# Substitutions in an antibody against an actinomycete dioxygenase

A surface that mixes greasy and charged groups asks a binder to cover the former without leaving the latter buried and unpaired. The site on this dioxygenase from Actinomycetes posed that problem, with aromatic rings, acidic side chains and a glycine-rich loop lying close together. All structures and binding outcomes here were predicted by computer, and none came from an experiment.

Target sequence: MERSGIVLRLWAAGEMPYRDGLYRPDDTALDLDVEGPGTYHPDAGQPIPFRLGEPLPVALAVEEDGTVEVDRFFESPLPDGSGSLCGGGGGMGNIGHLARLDADGSLRWAAFMFHSNPFLGVRYEGTTAVFSNDWWNELRLDLTDPAFA

Starting antibody Fv: VH: DVQLQESGPSLVKPSQTLSLTCSVTGDVSKVNVASWIRKFPGNRLEYMGYVSVDGKAYYNPSLKSRISITRDTSKNQYYLDLNSVTTEDTATYYCANFPLVYWGQGTLVTVSA VL: DIVLTQSPATLSVTPGNSVSLSCRASQSIDFNLHWYQQKSHESPRLLIKYASYLLSGIPSRFSGSGSGTDFTLSINSVETEDFGMYFCQQSYSRLWTFGGGTKLEIK

Backbone model:
């Protein structure tokens, strides 16, 4: 694999590293952990909390864990017109992914989550994006957080 | 709430293409990704595939050479085309959301000369 | 493909008695196992998601258990409206598959 552009090459192929993380086109990444009681909550409307962690070397993640094909299920324009949010699954029923695209469709960041289930939509509450998974449980992102800008 | 309804021919001749439509009404946001499933005589269920919001589809490998699943977002409709049918494709066909919570009523398609 | 084997194929029961239906997966699928009921001339109805989570509106006499490869649907004190077909379905792999079904019928 070429030494630069790993995240962008994978994204163009419809793939992501097979490791929980927040990935950027410059090949920087952070660990990501979906918190809570295991798979997901039995009732609709429940939170899917998460935590960002330490820097994650992208090349090492790909070497150790490989890659996975992802399935995009939705894309929604950001309210400020700067681009869009999209997301979906990851080839397995427990996998979800999210991404932010610039107005020209280029990737700004992508998040992979092994235990979120597929995301099927997003709504906006002010500067908070609220993503719903396939069982209508919700992950909330603060769009003013520099990690998701 | 959301309603899904299958429509199309109930009789198709062998070697022809079976074409079905799934129409979604009500809370259409519950069906951003649509699936097709069929139930054979003898109660065997087979997942056929889905189509995503961007129009990309996943197909059951056993059907991959013959199947097309597409959508028309402006009409809230999803389509199944199954080419080169045989009598073994006789089944009740369902559309459903992903992950199969909301189902249509089903439509029986018989493949017979 | 992940094969789901349901047993028994047919289960005859007198209303008021309790039953258990089995679904066994050909490989570990964690908790990615769902149970459906299908009565004659109706579409399938999801009863239980992720092995043990009962959907809203489903009677509490239904319960599910198991993980990995062995899963059970239990019906405590079967009622006449419970007769019909029961299917398990896995969502662990991209290709979702169903079990062959168990027919629950009146004895």
């Amino acid at each position: 694999m070429e030494r630069s552009g790993i995240v962008l090459r994978l994204w163009a192929a419809g793939e992501m590293p097979y490791r929980d993380g927040l990935y950027r086109p410059d090949d920087t990444a952070l660990d990501l952990d979906v918190e809570g009681p295991g798979t997901y909550h039995p009732d609709a409307g429940q939170p899917i909390p998460f935590r960002l962690g330490e820097p994650l070397p992208v090349a090492l993640a790909v070497e150790e864990d490989g890659t996975v094909e992802v399935d995009r299920f939705f894309e929604s324009p950001l309210p400020d017109g700067s681009g869009s949010l999209c997301g979906g699954g990851g080839g397995m029923g427990n996998i979800g992914h999210l991404a932010r695209l610039d107005a020209d469709g280029s990737l700004r960041w992508a998040a992979f989550m092994f235990h979120s289930n597929p995301f099927l939509g997003v709504r906006y509450e002010g500067t908070t994006a609220v993503f719903s998974n396939d069982w209508w449980n919700e992950l909330r992102l603060d769009l003013t957080d520099p990690a998701f800008a | 709430d959301v309603q899904l309804q299958e429509s199309g021919p109930s009789l198709v001749k062998p070697s022809q293409t079976l074409s079905l439509t799934c129409s979604v009404t009500g809370d259409v946001s519950k069906v951003n990704v649509a699936s097709w499933i069929r139930k054979f005589p003898g109660n065997r269920l087979e997942y056929m595939g889905y189509v995503s919001v961007d129009g990309k589809a996943y197909y059951n490998p056993s059907l991959k050479s013959r199947i097309s699943i597409t959508r028309d977002t402006s009409k809230n409709q999803y389509y199944l085309d199954l080419n080169s049918v045989t009598t073994e494709d006789t089944a009740t066909y369902y559309c459903a959301n992903f992950p199969l919570v909301y189902w249509g009523q089903g439509t029986l398609v018989t493949v017979s000369a | 493909d992940i094969v789901l084997t349901q047993s028994p194929a047919t289960l005859s029961v007198t209303p008021g008695n309790s039953v258990s239906l089995s679904c066994r997966a050909s490989q570990s699928i964690d908790f990615n196992l769902h149970w459906y009921q299908q009565k004659s001339h109706e579409s399938p109805r999801l009863l239980i998601k992720y092995a043990s989570y009962l959907l809203s509106g489903i009677p509490s006499r239904f319960s599910g258990s198991g993980s990995g490869t062995d899963f059970t649907l239990s019906i405590n004190s079967v009622e006449t409206e419970d007769f019909g077909m029961y299917f398990c379905q896995q969502s662990y792999s991209r290709l979702w598959t169903f079990g062959g079904g168990t027919k629950l019928e009146i004895k």

Residues were numbered sequentially along each chain, not by an antibody scheme. Initially, heavy Val33, Tyr50, Val53 and Phe98 surrounded target Phe73. Light Arg94 formed salt bridges with target Glu69 and Asp71, and light Tyr50 lay against target Trp135. Each variant was compared with the reference, the best design up to that point.

## Heavy Phe98Trp

Heavy Phe98Trp was predicted to be tolerated, with little change in binding. The larger ring still met target Phe73 and Pro118 but no longer reached Leu120. The starting design remained the reference.

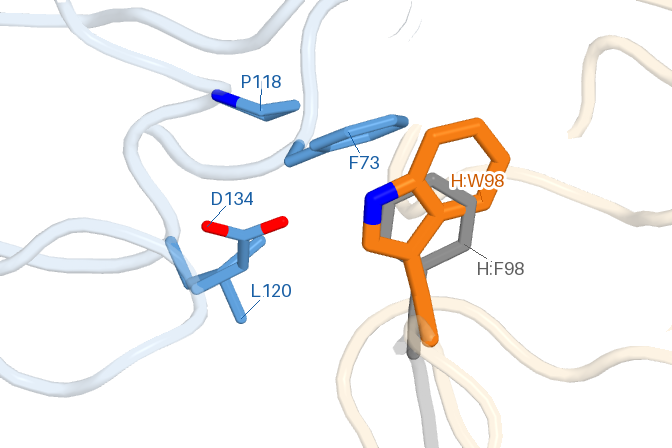
Heavy Phe98Trp near target Phe73, Pro118, Leu120 and Asp134, with the old side chain gray, the new one orange and target residues blue. The close-ups each come from a single predicted structure, whose polar contacts are dashed; some don't hold up in repeat predictions, and the text doesn't count them.

## Heavy Ser52Phe

Heavy Ser52Phe was expected to hurt binding and was not kept. Serine had hydrogen-bonded to the backbone of target Arg72. The variant could not be placed reliably on the target, so crowding by the ring was only a possible explanation.

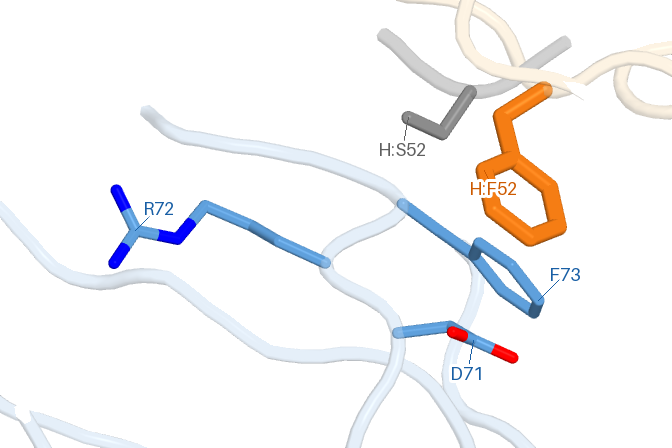
Heavy Ser52Phe beside target Asp71, Arg72 and Phe73.

## Heavy Lys30Trp + Val33Ile

Predicted binding hardly moved with heavy Lys30Trp + Val33Ile, so the reference stood. Tryptophan reached target Trp136, where lysine had made no lasting contact, and isoleucine met target Phe73 as valine had. Extra hydrophobic contact brought no evident gain.

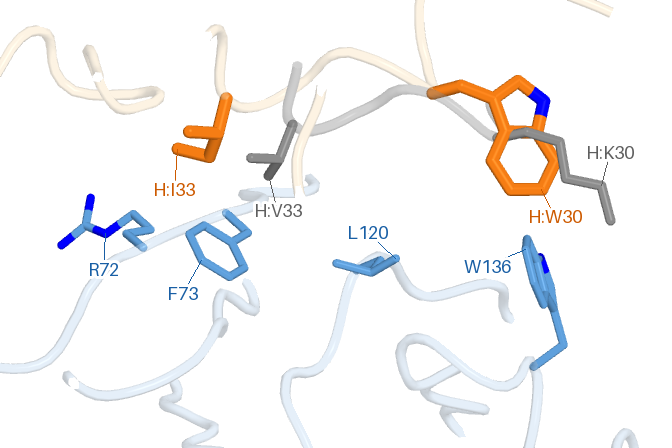
Heavy Lys30Trp + Val33Ile with target Arg72, Phe73, Leu120 and Trp136.

## Heavy Tyr50Ser

Heavy Tyr50Ser was predicted to diminish binding and was dropped. Tyrosine had hydrogen-bonded to target Asp71 and rested against Phe73. Serine was probably too short for either role, although the variant's binding geometry remained uncertain.

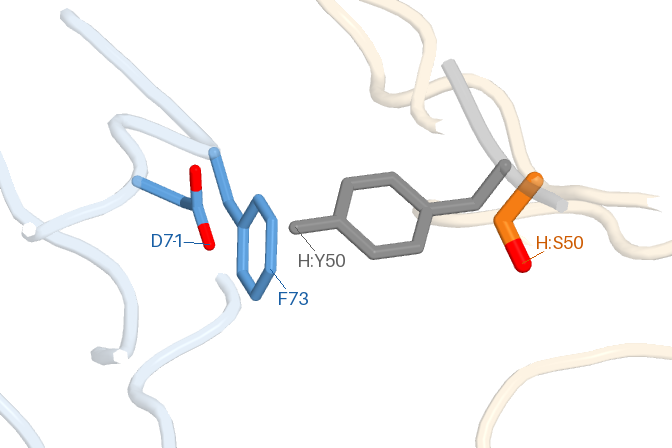
Heavy Tyr50Ser near target Asp71 and Phe73.

## Heavy Ser52Thr + light Phe31Leu

Heavy Ser52Thr + light Phe31Leu was predicted to boost binding and became the reference. Heavy position 52 exchanged its hydrogen bond to target Arg72 for contact with Phe73, plausibly through threonine's added methyl group. Neither residue at light position 31 engaged the target steadily, but the substitutions' separate effects were unknown.

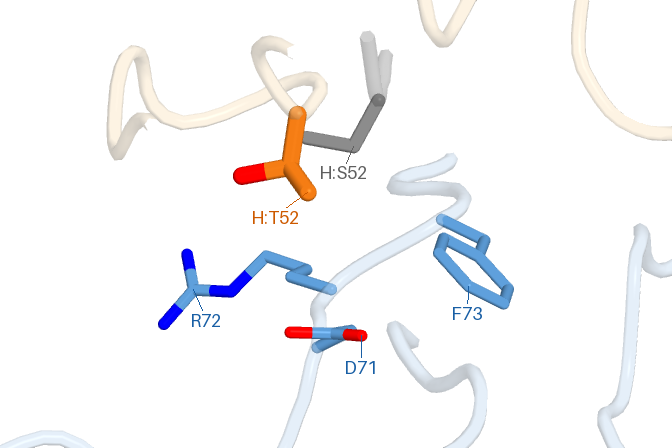
Heavy Ser52Thr beside target Asp71, Arg72 and Phe73.

## Heavy Asn32Ser + light Tyr53Lys

Heavy Asn32Ser + light Tyr53Lys was expected to reduce affinity sharply and was discarded. Heavy Asn32 had only grazed target Phe73, whereas light Tyr53 had contacted target Pro42 and Trp135 and hydrogen-bonded to the Pro42 backbone. Losing the ring seemed the likelier cause, but no dependable model of the complex emerged.

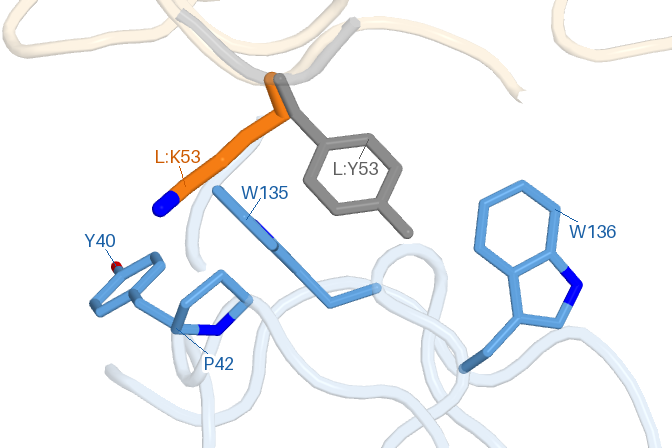
Light Tyr53Lys, with the variant laid onto the earlier design's pose, near target Tyr40, Pro42, Trp135 and Trp136.

## Heavy Lys30Leu + Phe98Trp

Heavy Lys30Leu + Phe98Trp was predicted to be advantageous and was carried forward. Phenylalanine had touched target Phe73 and Leu120 in this reference, and tryptophan added Pro118. Leucine, like lysine, made no persistent contact. Since tryptophan alone had been neutral earlier, its value may have depended on the accompanying substitutions.

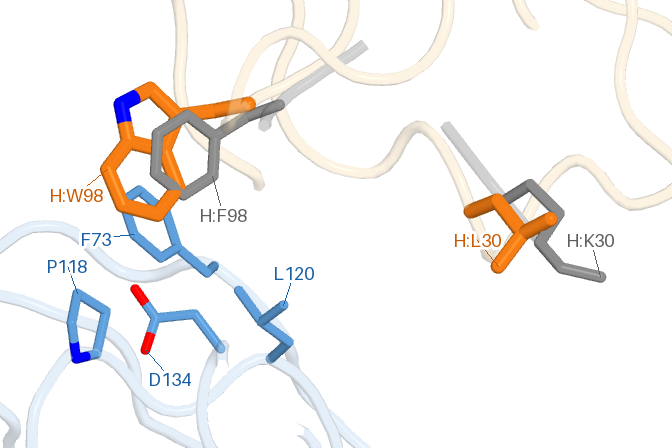
Heavy Lys30Leu + Phe98Trp with target Phe73, Pro118, Leu120 and Asp134.

## Light Asn32Tyr

Light Asn32Tyr was expected to enhance affinity, making this variant the new reference. Asparagine had contacted only target Gly93. Tyrosine extended to target Asn94 and Asn117, hydrogen-bonding to the latter, and light Asp30 gained a hydrogen bond to target Thr39. A flat ring with a polar tip probably suited this loop, where glycine left the backbone accessible.

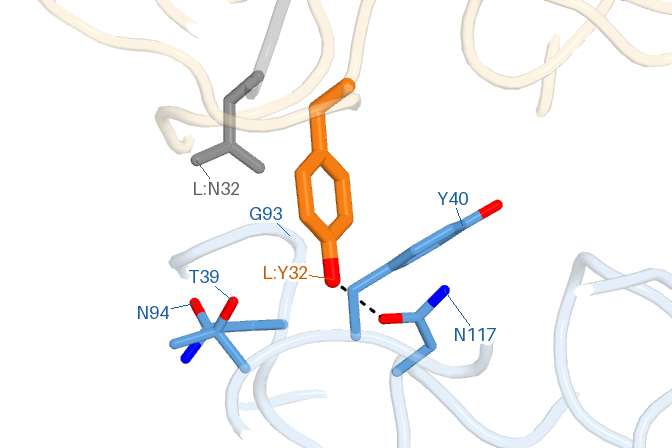
Light Asn32Tyr among target Thr39, Tyr40, Gly93, Asn94 and Asn117.

## Heavy Val53Ile

Heavy Val53Ile was expected neither to help nor to hurt, and was not adopted. Isoleucine preserved valine's contacts with target Arg72, Phe73 and Phe74 and added Glu75. Possibly offsetting this, heavy Asp54 lost touch with target Arg72, and light Asp30 lost its bond to target Thr39.

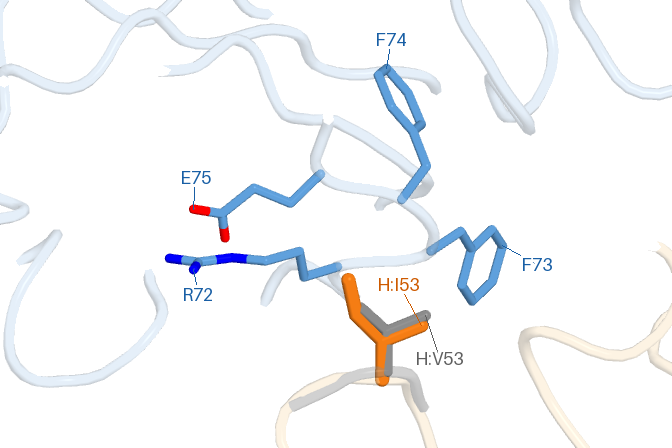
Heavy Val53Ile along target Arg72, Phe73, Phe74 and Glu75.

## Light Tyr53His + Ser93Arg

Light Tyr53His + Ser93Arg was predicted to be damaging and was set aside. Tyrosine had lain against target Ala44, Trp135 and Trp136, whereas histidine merely brushed Pro42. Arginine made closer contact with target Met92 than serine had, but light Tyr92 lost its own contact there. Either substitution could have contributed.

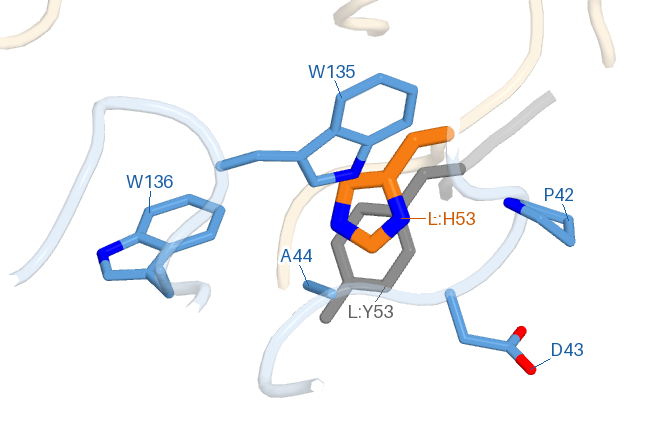
Light Tyr53His near target Pro42, Asp43, Ala44, Trp135 and Trp136.

## Heavy Asp54Gln + light Asp30Ser

A large fall in affinity was predicted for heavy Asp54Gln + light Asp30Ser, leaving the reference unchanged. Glutamine still touched target Arg72 but lacked aspartate's complementary charge. Serine gave up the hydrogen bond to target Thr39, and light Tyr32 lost packing against target Asn117. The cost could not be assigned to either substitution.

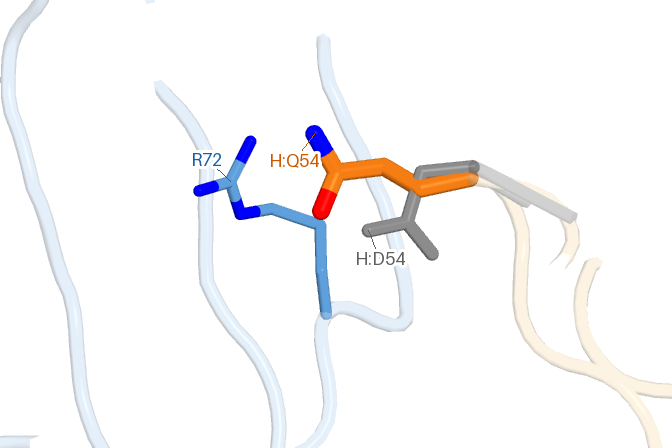
Heavy Asp54Gln beside target Arg72.

## Light Tyr53Asn + Arg94Ser

Light Tyr53Asn + Arg94Ser was expected to hurt binding badly and was rejected. Asparagine touched target Pro42 instead of Ala44, Trp135 and Trp136. Serine stayed against target Gly91 but could not replace the salt bridges to Glu69 and Asp71. Both aromatic cover and charge pairing disappeared, and both may have mattered.

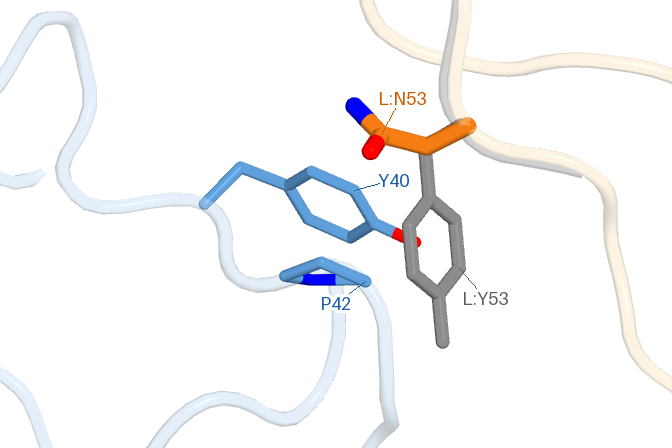
Light Tyr53Asn, with the old binder laid onto the new pose, near target Tyr40 and Pro42.

## Heavy Trp98Phe + light Tyr32Asn

The reversions heavy Trp98Phe + light Tyr32Asn were predicted to diminish binding greatly and were not retained. Phenylalanine met the same target residues as tryptophan. Asparagine, however, only skimmed target Gly93 and Asn94 and lost Asn117, consistent with tyrosine's earlier benefit.

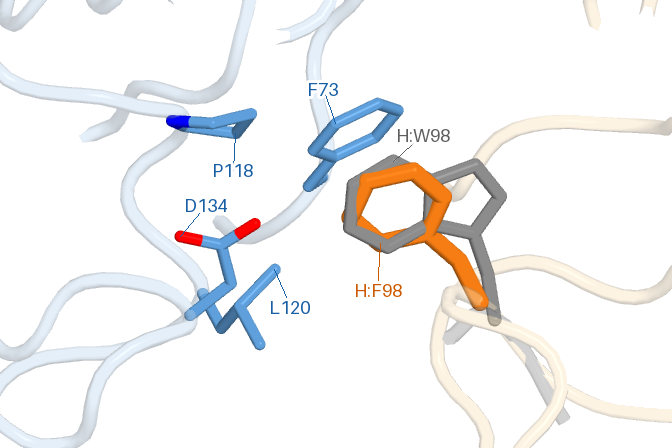
Heavy Trp98Phe with target Phe73, Pro118, Leu120 and Asp134.

## Heavy Val53Ile + Trp98Phe

Heavy Val53Ile + Trp98Phe was predicted to be highly damaging, so the reference held. Phenylalanine lost target Pro118, while isoleucine reached target Glu75 but lacked the backbone hydrogen bond to Arg72. Because heavy Val53Ile alone had been tolerated in this reference, the result suggested that tryptophan now mattered.

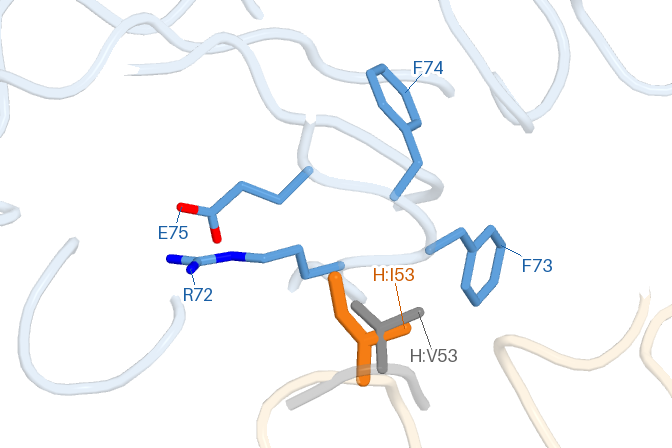
Heavy Val53Ile along target Arg72, Phe73, Phe74 and Glu75.

## Heavy Asn32Val + light Tyr53Leu

With heavy Asn32Val + light Tyr53Leu, expected affinity dropped steeply, and neither was kept. Valine, like asparagine, made only glancing contact with target Phe73 and Leu120. Leucine met target Tyr40 rather than Ala44, Trp135 and Trp136. Heavy Trp98 gained a hydrogen bond to target Asp134, but bonds to target Arg72, Thr39 and Asn117 vanished, suggesting a shifted interface.

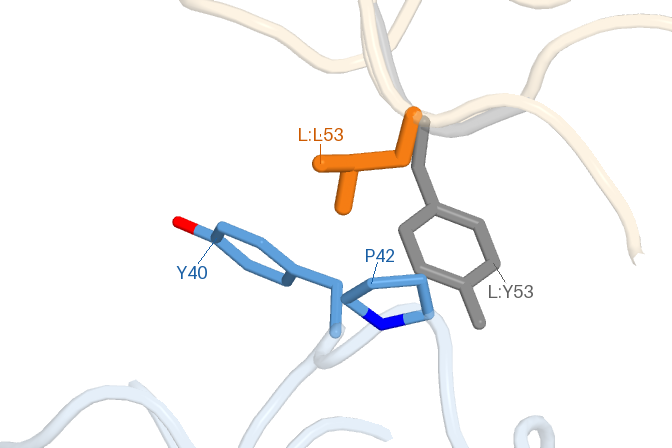
Light Tyr53Leu, with the old binder laid onto the new pose, near target Tyr40 and Pro42.

## Heavy Tyr50Asn

Heavy Tyr50Asn was predicted to diminish binding severely and was discarded. Tyrosine's packing and hydrogen bond with target Asp71 gave way to no stable contact. As with serine earlier, a short polar side chain apparently could not span the gap.

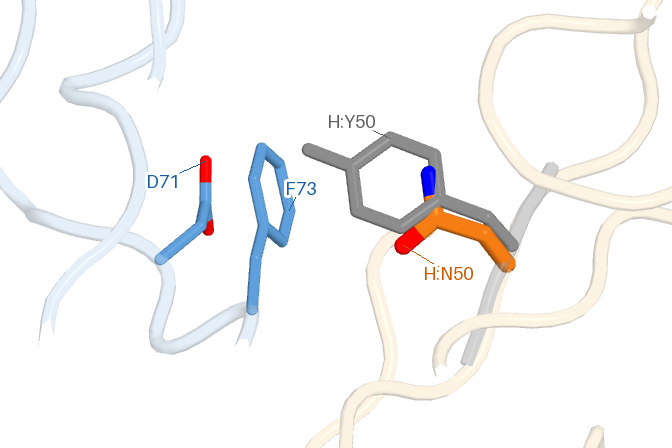
Heavy Tyr50Asn near target Asp71 and Phe73.

## Light Asp30Ser + Tyr50Asn

Light Asp30Ser + Tyr50Asn was expected to reduce affinity markedly and did not replace the reference. Serine again lost target Thr39. Asparagine retained contact with target Trp135 but forfeited tyrosine's hydrogen bonds to Asn117 and Asp134. A new contact between light Lys49 and target Asp134 apparently did not compensate.

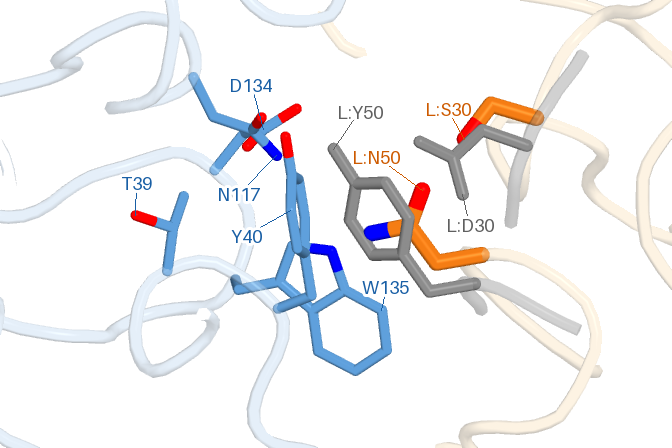
Light Asp30Ser + Tyr50Asn with target Thr39, Tyr40, Asn117, Asp134 and Trp135.

## The resulting design

The best design combined heavy Lys30Leu + Ser52Thr + Phe98Trp with light Phe31Leu + Asn32Tyr. It was predicted to bind far better than the starting antibody, through a confidently modelled interface.

Final sequence: VH: DVQLQESGPSLVKPSQTLSLTCSVTGDVSLVNVASWIRKFPGNRLEYMGYVTVDGKAYYNPSLKSRISITRDTSKNQYYLDLNSVTTEDTATYYCANWPLVYWGQGTLVTVSA VL: DIVLTQSPATLSVTPGNSVSLSCRASQSIDLYLHWYQQKSHESPRLLIKYASYLLSGIPSRFSGSGSGTDFTLSINSVETEDFGMYFCQQSYSRLWTFGGGTKLEIK

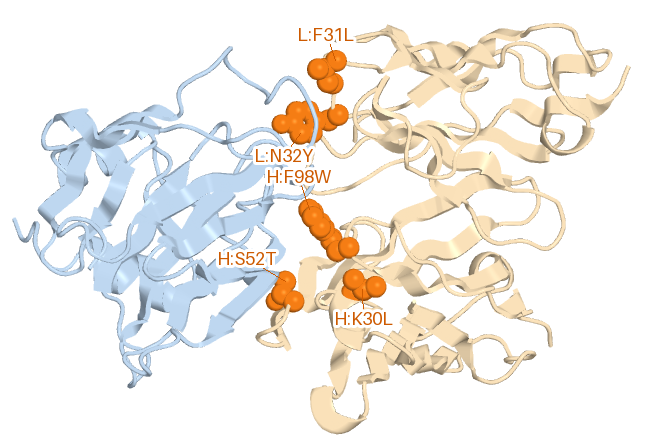
The whole final complex, with the target pale blue, the binder pale orange and side chains differing from the start as orange spheres.

## What the target wanted

The predictions favored hydrophobic cover around target Phe73, supplied by heavy Val33, Thr52, Val53 and Trp98. Compact side chains suited heavy positions 33, 52 and 53, while tryptophan, in the improved background, spanned target Phe73, Pro118 and Leu120.

They also favored tyrosines, which combined reach, a flat face and a hydroxyl. Single substitutions supported heavy Tyr50 at target Asp71 and light Tyr32 at target Gly93, Asn94 and Asn117. Evidence came only from paired substitutions for light Tyr50 and Tyr53 around target Trp135, and for keeping light Arg94 by target Glu69 and Asp71, heavy Asp54 by target Arg72, and light Asp30 by target Thr39.

The changes to avoid, according to the predictions, were a bulky ring at heavy position 52, smaller or nonaromatic replacements for these tyrosines, and removal of those charged side chains.